The target is the LPS export ABC transporter periplasmic protein LptC from Spirochaetia.

Target sequence: MIRWYVVGFLKQSKFPIPGLFTLLLTLLSCGFYNPEVSGQGPVFRPEVDMIGNFRGRRIVYDRNDSIIETAVIDRSCELKDGPVVDCRLDILYERIQDRVVLNRSYALEYREALDASLHLTSEREDLKGKIHGAAFHLTGEGEVPGSEEKVNQEIRFIALSDGEALETILYSYLGFRSGKSVTFWRRVGE

Starting minibinder sequence: SKLRKEAIELLKELVKEDEDVASYYIPKFFLLPAKSPSADKTLKELKKEVKEAIKEVKKRNAQ

Structure prediction before any mutation:
């Protein structure tokens, strides 16, 4: 019954109603398809996608891809005004049997509908970059704990699926690449 | 802090001798917390390992 009324309504109109519906559906599809900055597939939104609790498993390599350390990480993030995503990372490095607590802030800024910047700061880190599609890419430096020494860092974070991500950090020290880490993130329960 | 400064100077020396060997140790120093009794123990062990690595690399490079 309802289906017949809709079809009948369309046939009765002298306006190009089928064209109007197609235009409306096209506009809705375009809106859903390009709701965010890039318009190329899913856009990673730290203020939504990073919120909550995540478990990370990290492998640290030297520059020859030899494994030198592993870690288990608990990451808990919440949204603050700004927008800023505040995260607490509780890192257990398994070979050296040591824990690190790191508080990171990811400050988000949209300059244009297609352009979003991200600024990561913590007690010892200062990295900047951009969100590009399902990923972000940050560069900057970190402090060697208890010293004035700096390590250059390049972070690539790629969302793989809802609640899963791959994070790669490239380290450079004294002008040469000194290693990397790879972390697999997954969302965990509340 | 004195222990960490000494270890970093040794790391810098190792970098000059062999970057590949140095790359094994450098990330380990960056992972440590600033203040921790276990970090100080680990730093002492790493400093000793780096000293031994410098000796071995210098021997090899002298051949």
């Amino acid at each position: 019954m309802i289906r017949w009324y809709v079809v009948g309504f369309l046939k009765q109109s002298k306006f190009p109603i089928p064209g109007l519906f197609t235009l409306l559906l096209t506009l809705l599809s375009c809106g859903f398809y390009n709701p965010e900055v890039s318009g190329q597939g899913p856009v990673f939104r730290p203020e939504v996608d990073m919120i909550g609790n995540f478990r990370g498993r990290r492998i640290v390599y030297d520059r020859n891809d030899s494994i030198i350390e592993t870690a288990v990480i608990d990451r808990s993030c919440e949204l603050k005004d700004g927008p800023v995503v505040d995260c607490r990372l509780d890192i257990l490095y398994e070979r050296i049997q040591d824990r690190v607590v790191l508080n990171r802030s990811y400050a988000l800024e949209y300059r244009e509908a297609l352009d979003a910047s991200l600024h990561l700061t913590s007690e010892r880190e200062d990295l900047k970059g951009k969100i590009h599609g399902a990923a972000f890419h940050l560069t900057g430096e970190g402090e060697v704990p208890g010293s004035e020494e700096k390590v250059n860092q390049e972070i690539r974070f790629i969302a793989l699926s809802d609640g899963e991500a791959l994070e790669t950090i490239l380290y450079s020290y004294l002008g040469f690449r000194s290693g990397k880490s790879v972390t697999f993130w997954r969302r965990v329960g509340e | 802090s004195k222990l960490r400064k000494e270890a970093i100077e040794l790391l810098k020396e190792l970098v000059k001798e062999d970057e590949d060997v140095a790359s094994y140790y450098i990330p380990k120093f960056f992972l440590l917390p600033a203040k921790s009794p276990s970090a100080d123990k680990t730093l002492k062990e790493l400093k000793k390992e780096v000293k031994e690595a410098i000796k071995e690399v210098k021997k090899r490079n002298a051949q």

All structures and binding outcomes here are computer predictions, not measurements.

## Design 1: positions 24 and 31

When Y to A at position 24 and L to K at position 31 enter the binder together, the predicted complex is weaker. Originally, Y24 rests against target I68, and L31 against target V60, E69 and Y93. The variant cannot be placed reliably. Lost hydrophobic packing is a likely cause, though neither substitution can be blamed alone. The starting sequence remains the working design.

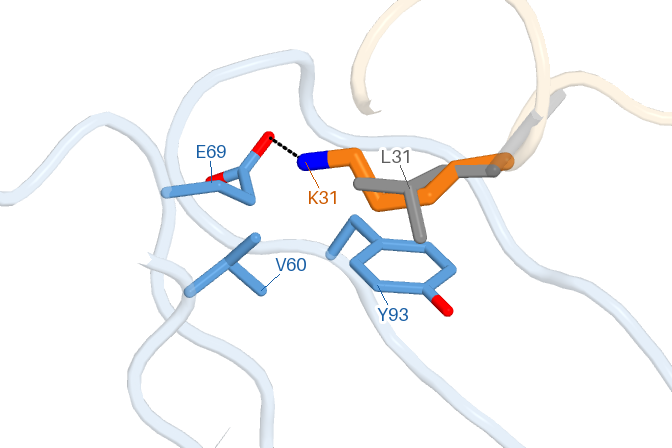
L to K at position 31 near target V60, E69 and Y93, with the old side chain gray, the new one orange and target residues blue. The close-ups each come from a single predicted structure, whose polar contacts are dashed; only those that persist from model to model count as bonds in the text.

## Design 2: position 36

Here S to R at position 36 is examined, and computed binding is essentially unaffected. The loop serine only grazes target D98, whereas arginine forms a salt bridge with it and hydrogen-bonds to the backbone of target R99. Extra contacts need not bring a net gain, and S36 stays.

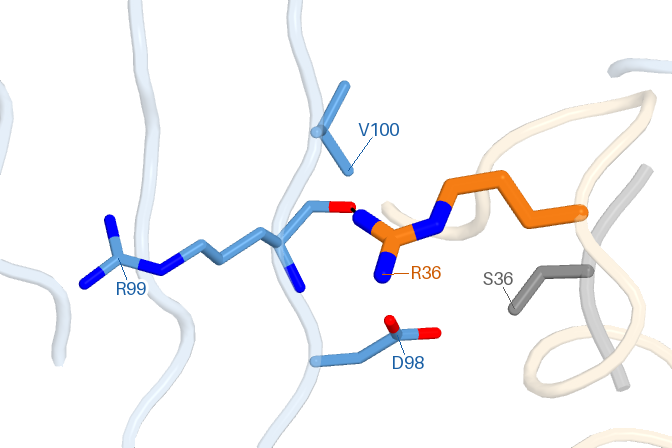
S to R at position 36, with target D98, R99 and V100.

## Design 3: position 38

The model estimates that S to V at position 38 leaves binding about the same. A hydrogen bond to target D98 gives way to simple packing against that residue, suggesting that the bond is dispensable. The working design keeps S38.

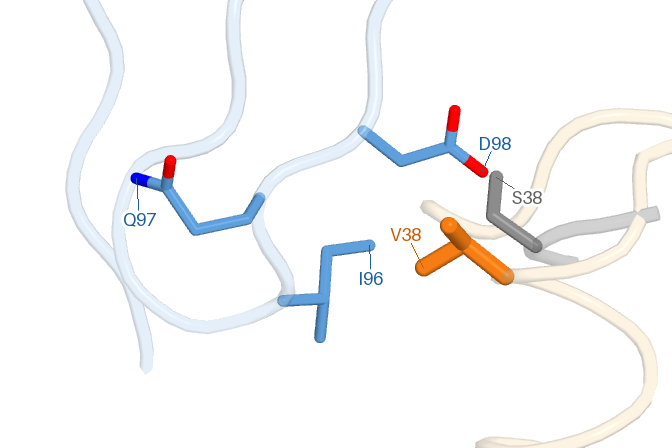
S to V at position 38, with target I96, Q97 and D98.

## Design 4: position 8

With I to K at position 8, the binder is expected to bind better. Isoleucine in the first helix lies against target E149. Lysine preserves that contact and adds a salt bridge, plausibly a better match for an acidic neighbour. Elsewhere, binder K12 loses its own bridge to E149, while binder F29 gains contact with target V144 and Y173. This becomes the working design.

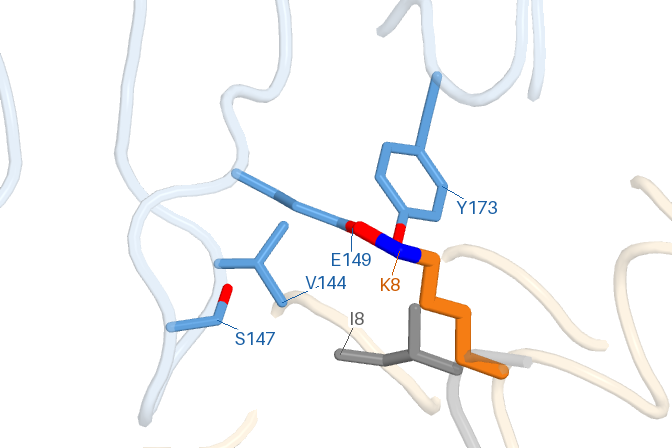
I to K at position 8, with target V144, S147, E149 and Y173.

## Design 5: position 15

When V to Y at position 15 is introduced, the modelled complex is weaker. Valine in the first helix sits against target F176, and the tyrosine variant has no dependable placement. The larger ring may not fit there, so V15 is retained.

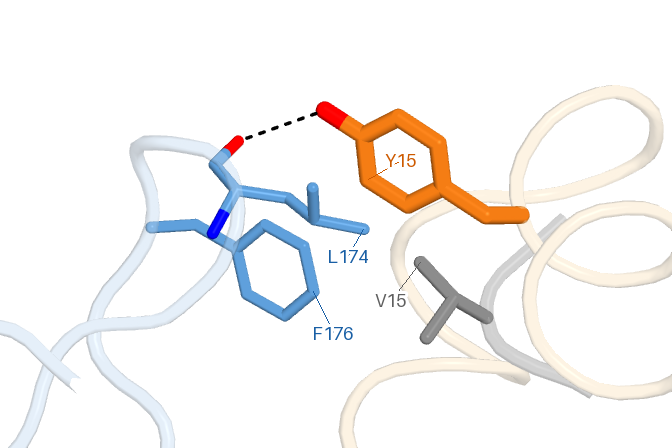
V to Y at position 15, with target L174 and F176.

## Design 6: position 20

Consider D to E at position 20, which diminishes predicted binding. Aspartate in the second helix forms a salt bridge with target R63 and a hydrogen bond with target N64. With glutamate, the binder's position becomes uncertain. Since the charge is unchanged, side-chain length probably matters. D20 stays.

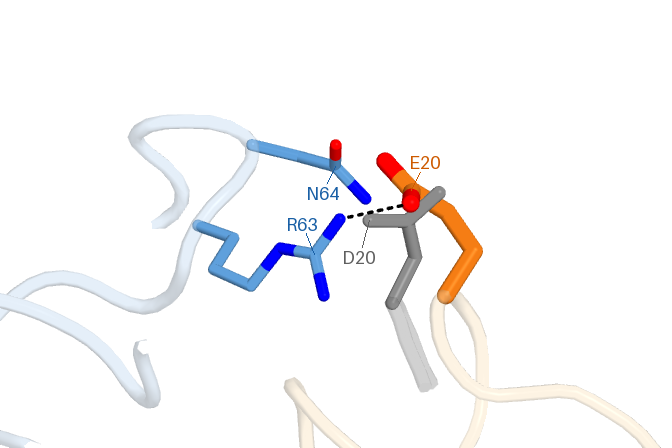
D to E at position 20, with target R63 and N64.

## Design 7: position 32

By the model's estimate, L to W at position 32 greatly reduces binding. The loop leucine touches target I96, while the tryptophan variant yields no trustworthy arrangement. The bulky indole may be hard to accommodate, and the substitution is dropped.

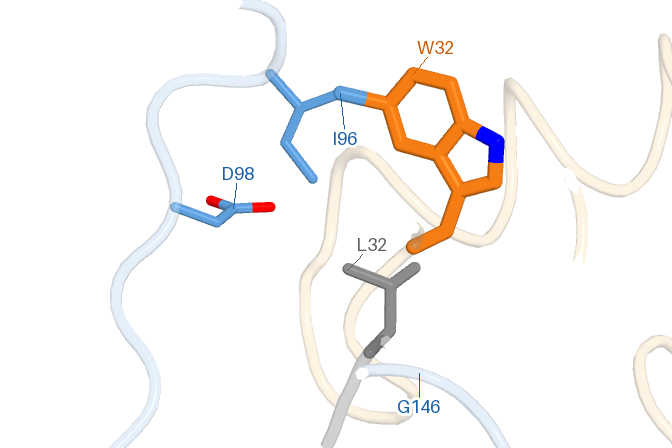
L to W at position 32, with target I96, D98 and G146.

## Design 8: position 27

With P to M at position 27 in place, predicted binding improves. Proline contacts only target I68, whereas methionine also reaches target D62, Y171, S178 and G179. The binder shifts, and its R4 trades a hydrogen bond to the backbone of target P145 for salt bridges with target E148 and E149.

The flexible side chain probably fills space against the target's strands, and removing proline may also steady the second helix. M27 joins K8 in the working design.

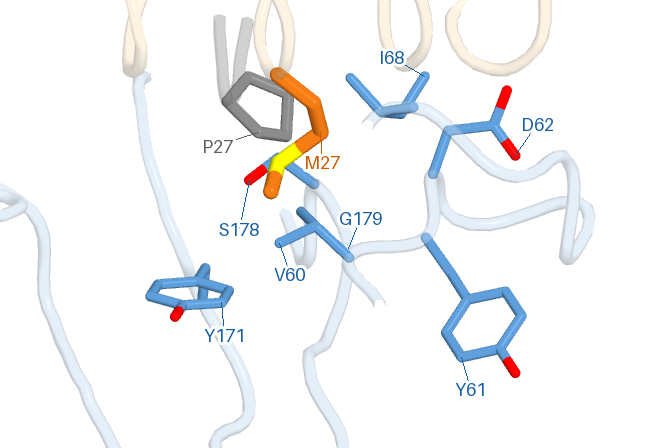
P to M at position 27, with target D62, I68, Y171, S178 and G179.

## Design 9: position 23

When S to V at position 23 is made, the computed complex is far weaker. Serine in the second helix hydrogen-bonds to the backbones of target R63 and S178. Valine has no hydroxyl to do so, which may explain why the variant cannot be positioned with confidence. S23 is kept.

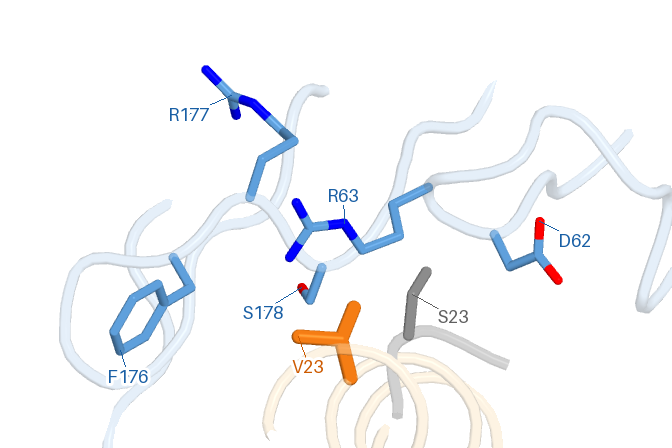
S to V at position 23, with target D62, R63, F176 and S178.

## Design 10: position 29

Here the substitution is F to N at position 29, and predicted binding falls sharply. The phenylalanine, in the second helix, lies against target E149, while asparagine merely brushes target V144 and P145. Binder R4 also loses its salt bridges and returns to target P145. The ring may brace this side of the interface, and it stays.

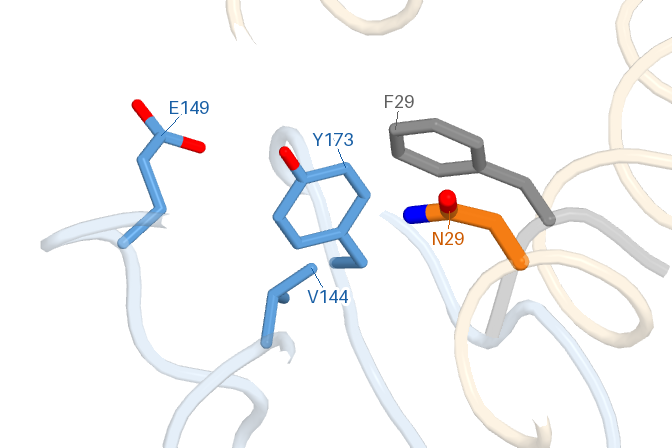
F to N at position 29, with target V144, E149 and Y173.

## Design 11: positions 29 and 34

Combining F to N at position 29 with A to S at position 34 greatly lowers estimated binding. Unlike F29, binder N29 holds no lasting contact. The loop residue A34 shares a backbone hydrogen bond with target G146 and touches target S147 and E148, but serine only skims target R124 and G146. Because N29 alone is already very costly, the effect of S34 is unclear. Neither is kept.

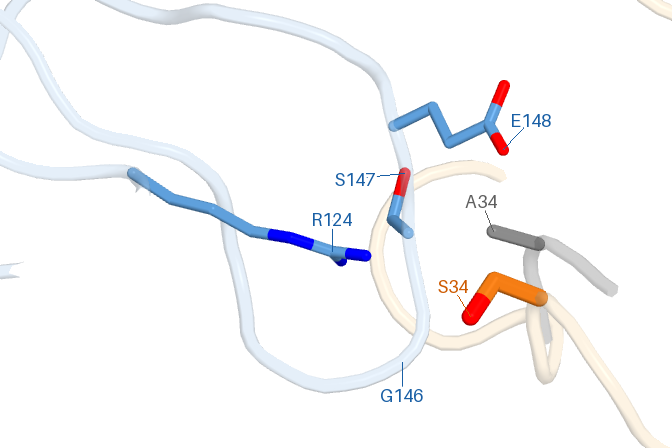
A to S at position 34, with target R124, G146, S147 and E148.

## Design 12: positions 30 and 32

With F to L at position 30 and L to I at position 32, the binder is predicted to bind better. Like phenylalanine, L30 in the second helix contacts target V151 and Y173 and hydrogen-bonds through its backbone to target S147, but it exchanges target V144 for E149. Binder residue 32, by now peripheral, makes only glancing contact before and after.

Binder K8 gains a salt bridge with target E149, and binder F29 regains target Y173. A smaller residue 30 might let its neighbours settle closer, but neither substitution is tested alone. Both enter the working design.

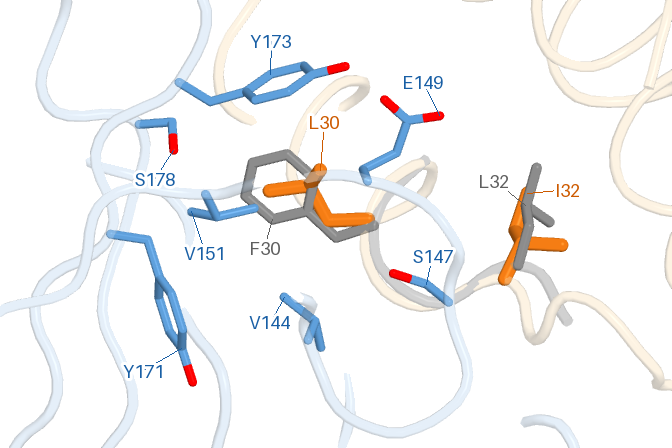
F to L at position 30 and L to I at position 32, with target V144, S147, E149, V151 and Y173.

## Design 13: position 26

When I to V at position 26 is introduced, the modelled complex is tighter. Valine keeps isoleucine's contacts with target Y173 and F176 and adds target S178. Binder S23 gains a hydrogen bond to that serine's backbone, and binder K8 meets target L174. The shorter side chain may seat the second helix more snugly. V26 is carried forward.

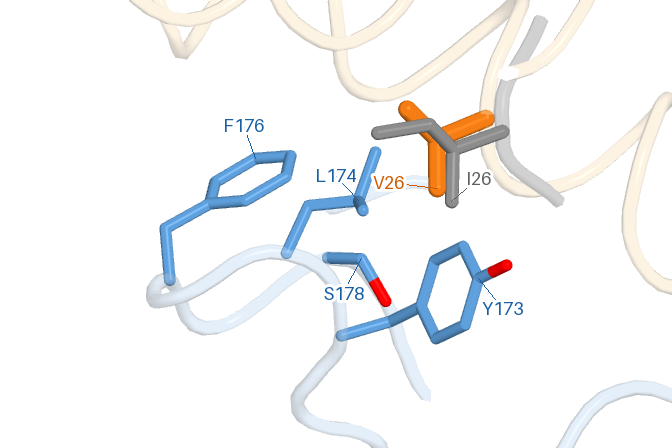
I to V at position 26, with target Y173, L174, F176 and S178.

## Design 14: position 19

Now take E to K at position 19, which leaves predicted binding much the same. Lysine loses glutamate's salt bridge with target R63 but still lies against target F176. Packing may therefore matter more than charge at this second-helix position. E19 remains.

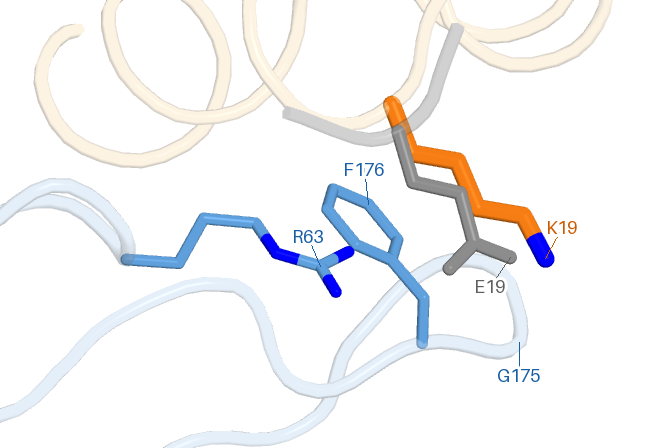
E to K at position 19, with target R63, G175 and F176.

## Design 15: position 52

The model estimates that E to K at position 52 makes no appreciable difference to binding. This is consistent with its place in the third helix, where neither side chain persistently touches the target. The working design is unchanged.

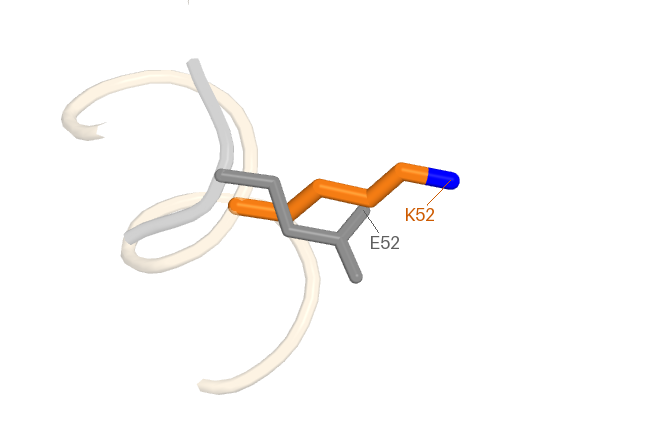
E to K at position 52, with no target residue near enough to draw.

## Design 16: position 33

With P to N at position 33, the binder is expected to bind about equally well. The loop proline rests against target I96 and D98, whereas asparagine hydrogen-bonds to D98. One interaction may offset the other, and P33 stays.

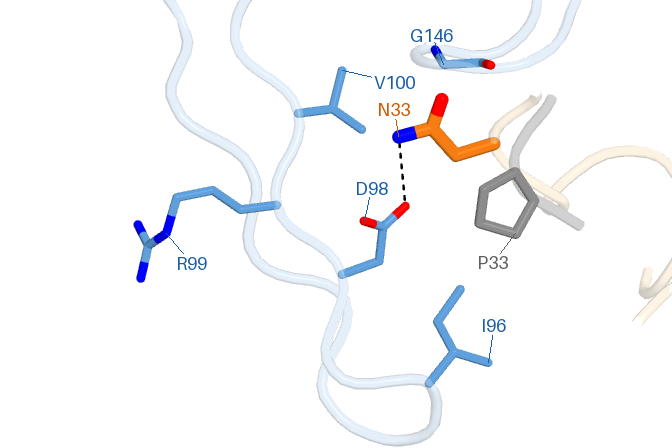
P to N at position 33, with target I96, D98, R99 and V100.

## Design 17: position 27

When M to D at position 27 is introduced, the predicted complex is far weaker. Aspartate keeps none of methionine's contacts with target D62, I68, Y171, S178 and G179, and binder D20 and S23 lose hydrogen bonds to the target. A short, charged side chain probably suits this partly hydrophobic site poorly, especially beside acidic D62. M27 is retained.

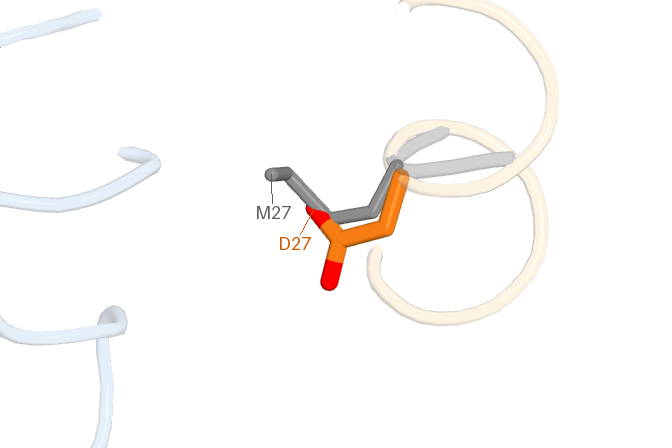
M to D at position 27, with the previous binder overlaid on the new pose and no target residue near enough to draw.

## What the predictions favor

Design 13 is the best overall, with predicted binding far better than that of the starting sequence. It carries K8, V26, M27, L30 and I32.

Final sequence: SKLRKEAKELLKELVKEDEDVASYYVMKFLLIPAKSPSADKTLKELKKEVKEAIKEVKKRNAQ

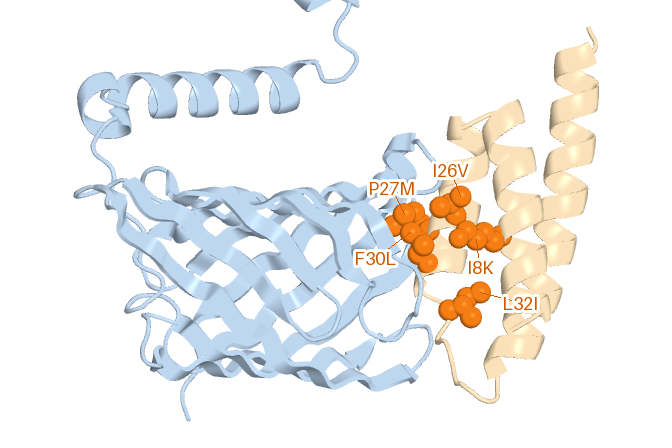
The whole final complex, with the target pale blue, the binder pale orange and side chains that differ from the start as orange spheres.

The binder's second helix carries most of the modelled interface. Against the target's strands, the predictions favor hydrophobic side chains of fitting size: compact valine at 26, long methionine at 27 and an aromatic ring at 29. Leucine at 30 is supported only together with isoleucine at 32, and Y24 and L31 likewise only as a pair. Near target R63, they favor short polar residues, aspartate at 20 and serine at 23.

In the first helix, valine at 15 suits target F176, and positive charge appears to suit the target's acidic loop. In the final complex, binder R4 makes the salt bridge to target E149, while binder K8 lies against target L174.

The substitutions tried at binder positions 19, 33, 36, 38 and 52 matter little. The predictions argue against bulky aromatics at 15 or 32, a longer acid at 20, valine at 23, aspartate at 27 and asparagine at 29.